Researcher: The target is a short chain dehydrogenase-like proteobacteria domain-containing protein from Tsuneonella.

Target sequence: MAQAVLRIGPLPGDALDAAQVFYADWAPKARLLLQSEALSLALVINSGEFQGEGWIHSAVQELARAFSVKRVNALIGGDDAAIAATLAYLERAPGVTGQCFQVDSLSVDERAG

Starting minibinder: MSLKEKIKEIEKAVKKVKESMKDFKEYAKKAGLSKENVKQILEDSLKNMLYGLKVEVEVDVDKEEVKYEVPEEQ

Modelled complex:
């Protein structure tokens, strides 16, 4: 059950500018991955100044609906460990789709040792 | 789409959510998500998978149960 990961480049902090960049540059790449043999897609948005404005949730939901047999979720913010933990969870979560996770609030257990 | 076909689609989505609940609750504890957040995320996921069917759904996180209601046409 392969999950594709699209790491989205830096998006500007202004919500309208970020939406324009996402729909122009990144949404087409997301659609190509969803047309491939991948069973799900995770969008990683953890660079630039974008902070997860409301348009991204709607965009993720529309992608999930357009490819309804596949799961589409987004991760917003976070360090590498938090992102990796969330990606690992989403890979085995058949009932979670159309969601945006604010990963920078995730408490990663870095003391597991 | 007939009622029988709608129920089949709903049951497929419900099974996926039920299979996800235990692991999601464990992830949610690490992520600091409340039970209400978990409930909302799973209900939104169901509504997304069942888009266009106008199904009302309720997830019980503690019991790992899903209830649904298909609106009657009246």
């Amino acid at each position: 059950m392969a999950q594709a990961v699209l790491r989205i480049g830096p998006l500007p902090g202004d919500a309208l500018d970020a939406a324009q960049v996402f729909y122009a540059d990144w949404a087409p790449k997301a659609r190509l991955l969803l047309q491939s043999e991948a069973l799900s897609l995770a969008l990683v948005i953890n660079s630039g100044e974008f902070q997860g404005e409301g348009w991204i949730h709607s965009a993720v939901q529309e992608l999930a609906r357009a490819f309804s047999v596949k799961r589409v979720n987004a991760l917003i913010g976070g360090d590498d460990a938090a992102i990796a933990a969330t990606l690992a969870y989403l890979e085995r979560a058949p009932g979670v789709t159309g969601q945006c996770f604010q990963v920078d609030s995730l408490s990663v257990d870095e003391r597991a040792g | 789409m007939s009622l029988k076909e709608k129920i089949k689609e709903i049951e497929k989505a419900v099974k996926k959510v039920k299979e996800s609940m235990k692991d999601f609750k464990e992830y949610a504890k690490k992520a600091g998500l409340s039970k209400e957040n978990v409930k909302q995320i799973l209900e939104d996921s169901l509504k997304n998978m069942l888009y266009g069917l106008k199904v009302e759904v309720e997830v019980d996180v503690d019991k790992e149960e899903v209830k649904y209601e298909v609106p009657e046409e009246q």

Modeller: The structures and binding effects here are all computed rather than measured, so they may be mistaken.

Researcher: What does D23P do to the binder?

Modeller: Predicted binding is about the same. D23, in the binder's first helix, forms a salt bridge with target R92. Proline gives that up and rests its ring against target Y89 instead, so a nonpolar contact may roughly compensate for the lost charge pair. The starting design remains the current lead.

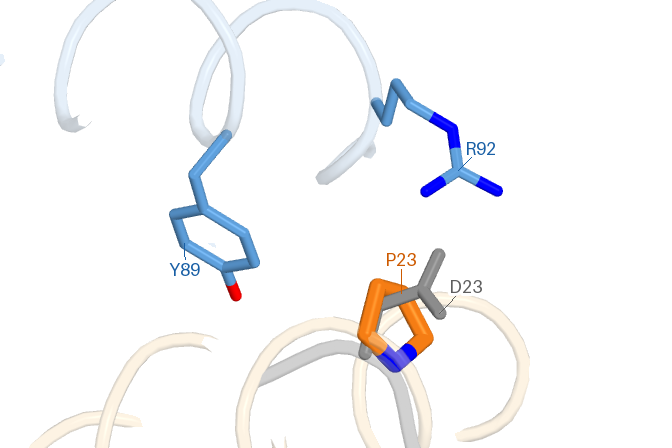
D23P beside target Y89 and R92, with the old side chain in gray, the new one in orange and target residues in blue. In every panel, a dashed line is a polar contact in that particular model; the discussion ignores those that don't recur across predictions.

Researcher: And I41E, in the second helix?

Modeller: That mutant is expected to be a much weaker binder. I41 lies against Q99 on a target strand, and with glutamate there the binder has no reliable predicted placement. A likely reason is that this spot is partly buried, and a carboxylate pays heavily for losing water without gaining a positive partner. I41 stays.

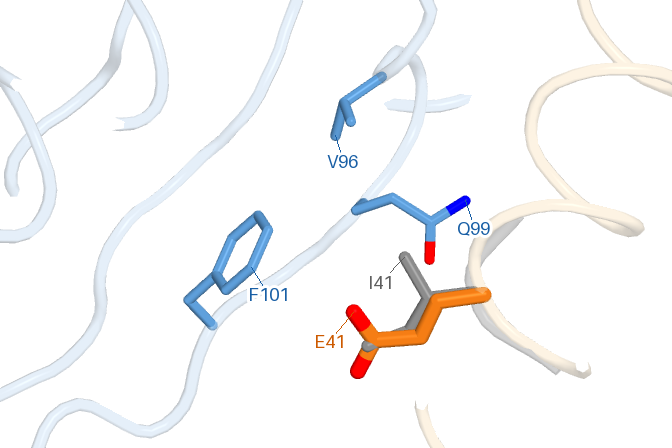
I41E with target V96, Q99 and F101.

Researcher: How does D23E fare?

Modeller: It is predicted to destabilize the complex. Glutamate keeps the charge that pairs D23 with target R92, yet the model no longer settles on a binding arrangement. The longer, more flexible side chain may fit poorly here, though there are no dependable contacts to confirm that. The change is dropped.

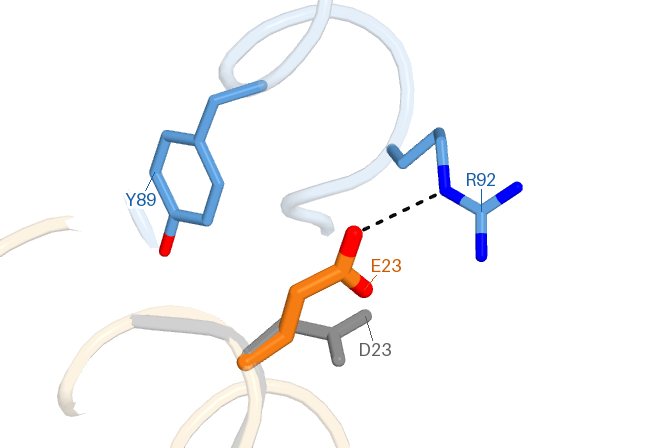
D23E near target Y89 and R92.

Researcher: What about K30L, further along the first helix?

Modeller: Predicted binding is stronger. Neither lysine nor leucine holds a steady contact with the target in this comparison, although binder F24 gains packing against target V96. Leucine removes a charge and favors a helix, so it may help the binder sit better, but the contacts leave the cause open. The K30L mutant becomes the current lead.

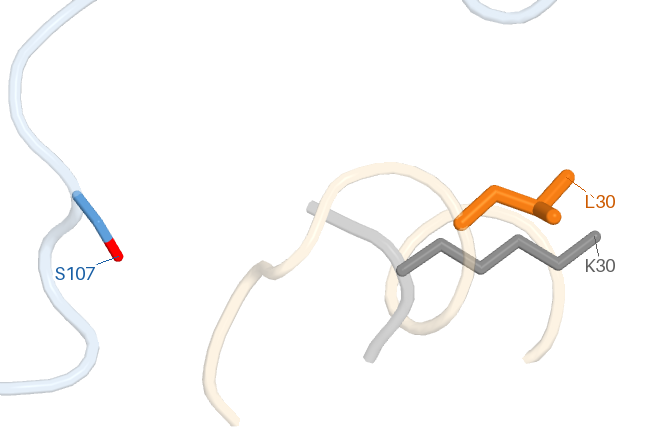
K30L near target S107.

Researcher: With that in place, what happens with S20I?

Modeller: It is expected to hurt badly. Binder S20 nestles against target A93 and hydrogen-bonds to the backbone of target G95, while its own backbone bonds to target Y89. With isoleucine, no convincing complex emerges. I infer that a branched side chain with no hydroxyl can neither fit so close to the target loop nor satisfy its backbone. S20 is kept.

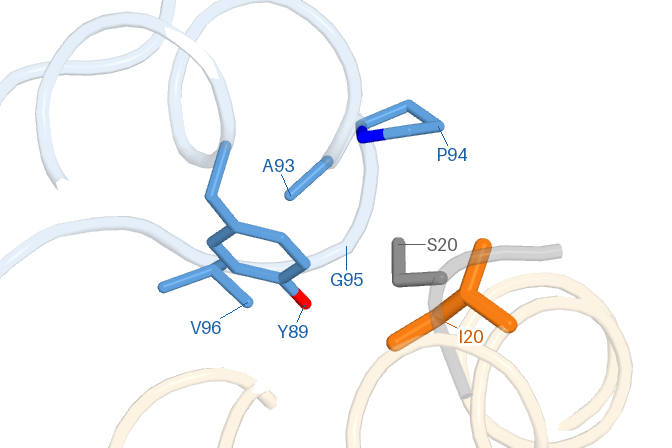
S20I with target Y89 and the loop from A93 to V96.

Researcher: And F24S, a turn further along?

Modeller: This mutant is expected to be a stronger binder. F24 packs against target Y89, V96 and F101. Serine keeps only the contact with Y89, but adds a hydrogen bond to it, while the bond from the backbone of binder S20 to Y89 disappears. A small polar partner seems to suit that tyrosine better than a large ring does, even with less surface covered. The current lead is now F24S+K30L.

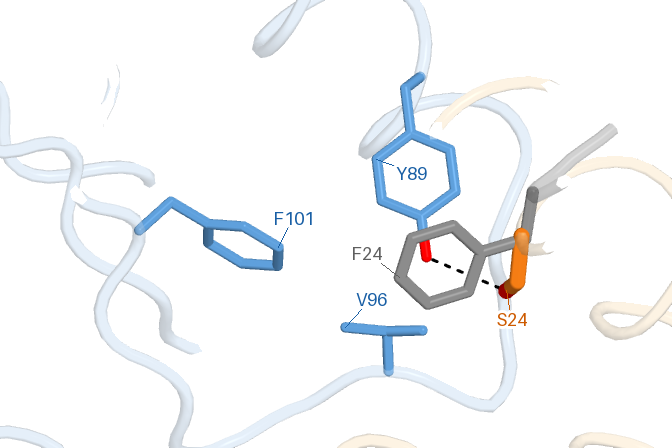
F24S among target Y89, V96 and F101.

Researcher: What does S24I do at that same position?

Modeller: Predicted binding is weaker. Isoleucine still touches target Y89 but cannot hydrogen-bond to it. Serine now comes out ahead of both an aromatic and an aliphatic residue, which suggests that its hydroxyl, its small size or both matter here. Serine stays.

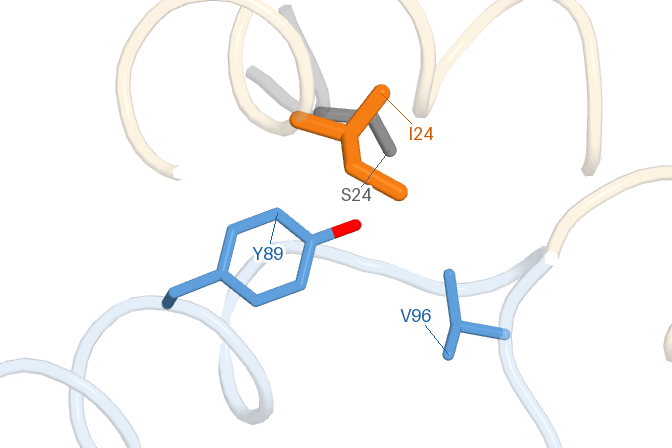
S24I beside target Y89 and V96.

Researcher: How does S20I behave now that position 24 is serine?

Modeller: It is predicted to destabilize the complex severely. In the current lead, S20 still touches target A93 and bonds to the backbone of target G95, and isoleucine again leaves the binder without a well-defined position. Shrinking the neighbor apparently does not relieve the problem, so it probably lies at position 20 itself. The lead is unchanged.

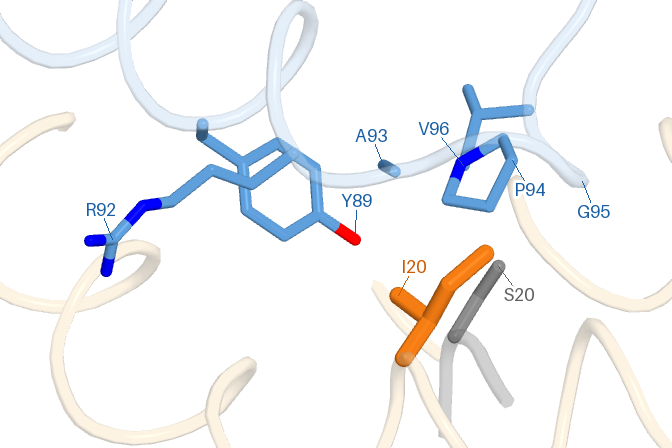
S20I with target Y89, R92 and the loop from A93 to V96.

Researcher: What is the effect of Y27F?

Modeller: The mutant is expected to be a far weaker binder. Y27, in the first helix, packs against target T86, Y89 and F101 and hydrogen-bonds to T86. Phenylalanine preserves the packing, but lacks the hydroxyl for that bond. Binder S24 also loses its hydrogen bond to target Y89, and the backbone of binder S20 takes up one instead. The hydroxyl may therefore set the position of this whole stretch of helix, which the ring alone seems unable to do. Y27 is retained.

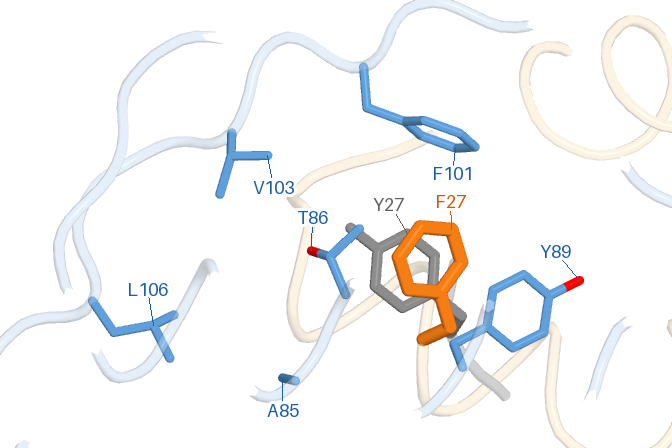
Y27F surrounded by target A85, T86, Y89, F101, V103 and L106.

Researcher: What about D23P on top of F24S+K30L?

Modeller: Here it is predicted to stabilize the complex. In this background D23 merely touches target Y89, with no salt bridge to lose. Proline packs against both Y89 and R92 of the target, and binder E26 now forms a salt bridge with R92. On the second helix, binder N48 trades its packing on target T97 for hydrogen bonds to the T97 backbone and to target R65.

Proline usually disturbs a helix, but here its ring may offer a compact nonpolar surface while E26 supplies the charge. The same change makes no real difference in the starting design, so its value appears to depend on its surroundings. D23P+F24S+K30L becomes the current lead.

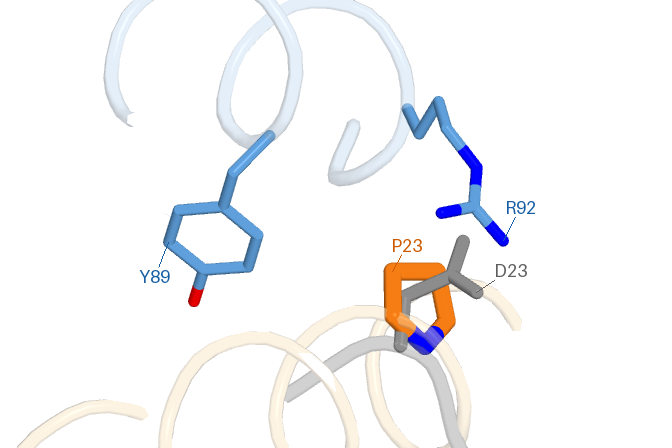
D23P against target Y89 and R92.

Researcher: And Q40N, in the second helix?

Modeller: It is expected neither to help nor to hurt. Neither amide has a lasting contact with the target. Binder D44 picks up hydrogen bonds to target Q61 and Q99, but with no net benefit, perhaps because such polar groups are already well satisfied by water. The change is not carried forward.

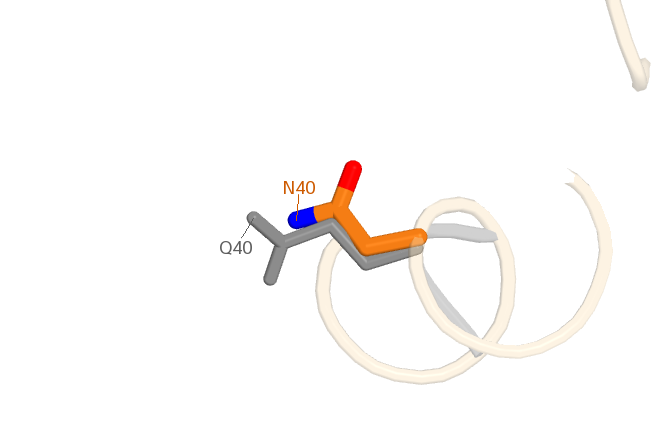
Q40N, with no target residue close enough to show.

Researcher: What does V70I do?

Modeller: Predicted binding is essentially unchanged. Position 70 lies in a loop near the binder's C-terminus, and neither side chain engages the target. Binder N48 slips from its hydrogen bonds with target R65 and T97 back to packing on T97, which hints that those bonds are not decisive. Valine stays.

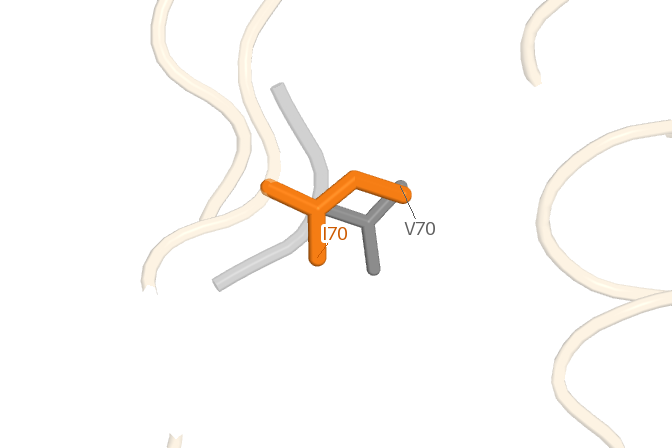
V70I, with no target residue within range of the drawing.

Researcher: And E72D, in the same tail?

Modeller: That mutant is expected to bind about as well as the current lead. The change shortens an acidic side chain while keeping its charge, and neither version makes steady contact with the target. E72 is kept.

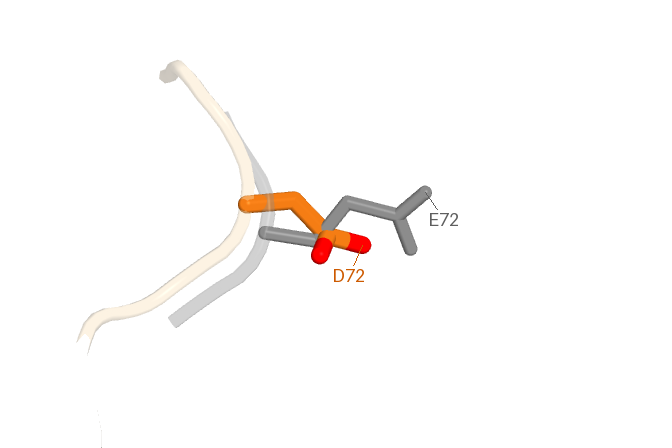
E72D, with no target residue nearby.

Researcher: How about M21I, back in the first helix?

Modeller: The predicted stability of the complex hardly moves. Although it is next to binder S20, position 21 has no consistent target contact as either methionine or isoleucine. Binder V17 gains a contact with target G95, to no evident advantage. One hydrophobic residue seems able to stand in for the other, and the lead stays as it is.

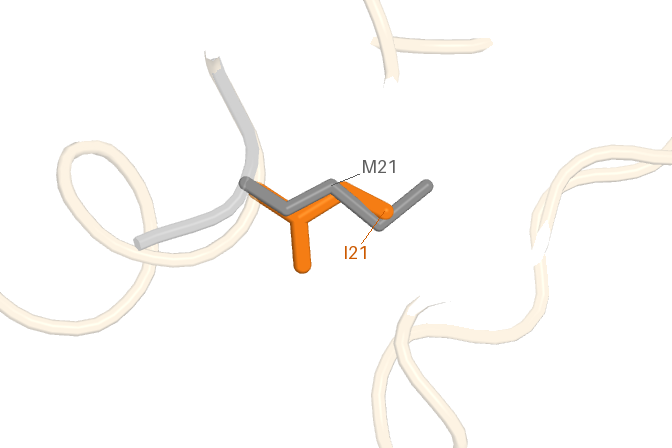
M21I, with no target residue near enough to appear.

Researcher: What happens on restoring the lysine with L30K?

Modeller: That is expected to hurt. In the current lead, the backbone of L30 hydrogen-bonds to the backbone of target S107, whereas lysine only grazes target A85. Binder Y27 and A31 both lose their packing against target L106, and binder N48 loses its bond to target R65. Lysine has the same backbone groups as leucine, so the effect is probably indirect: leucine may seat this end of the helix against the target's L106 loop. Both comparisons at this position favor leucine, and it stays.

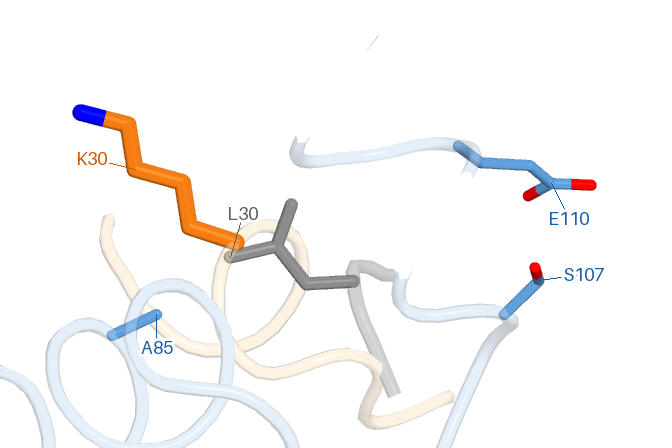
L30K near target A85, S107 and E110.

Researcher: And N48D?

Modeller: Predicted binding is much the same. N48, in the second helix, packs against target R65 and hydrogen-bonds to both R65 and the backbone of target T97. Aspartate replaces these contacts with a salt bridge to R65. The charge pair plausibly just offsets what is lost, so N48 is retained.

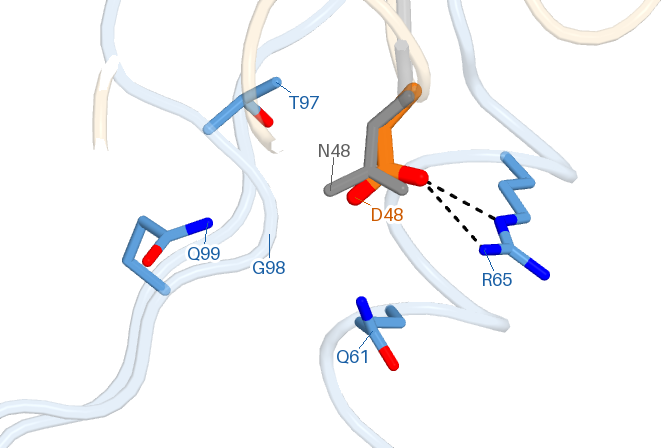
N48D with target Q61, R65, T97, G98 and Q99.

Researcher: Which design comes out best overall?

Modeller: D23P+F24S+K30L, which is expected to be a much stronger binder than the starting design and has a well-defined predicted interface.

Its sequence is: MSLKEKIKEIEKAVKKVKESMKPSKEYAKLAGLSKENVKQILEDSLKNMLYGLKVEVEVDVDKEEVKYEVPEEQ

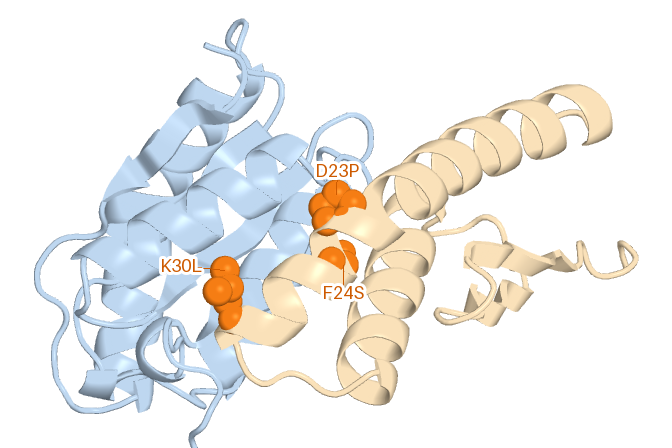
The final complex, with the target in pale blue, the binder in pale orange and the side chains changed by D23P+F24S+K30L as orange spheres.

Researcher: So what does this target want from a binder?

Modeller: The predictions favor a first helix fitted closely to the target's T86 to R92 helix and the loop after it. On the binder, that means a small hydrogen-bonding residue at 20 for the target's G95 backbone, serine at 24 for target Y89, and tyrosine at 27, with its hydroxyl reaching target T86. Once S24 and L30 are present, proline is favored at 23, with binder E26 pairing with target R92. Leucine is preferred to lysine at 30, near target L106 and S107.

On the second helix, the predictions favor nonpolar I41 against target V96 and Q99, and accept either asparagine or aspartate at 48 opposite target R65. Binder K16, E19, S45, M49 and Y51 also contact the target's P94 to T97 loop or its R65, but their preferences are untested.

The predictions argue against branched bulk at binder position 20, large hydrophobic residues at 24, losing the hydroxyl at 27, and glutamate at 23 or 41. Conservative changes at 21, 40, 70 and 72, which make no steady target contact, are expected to offer little.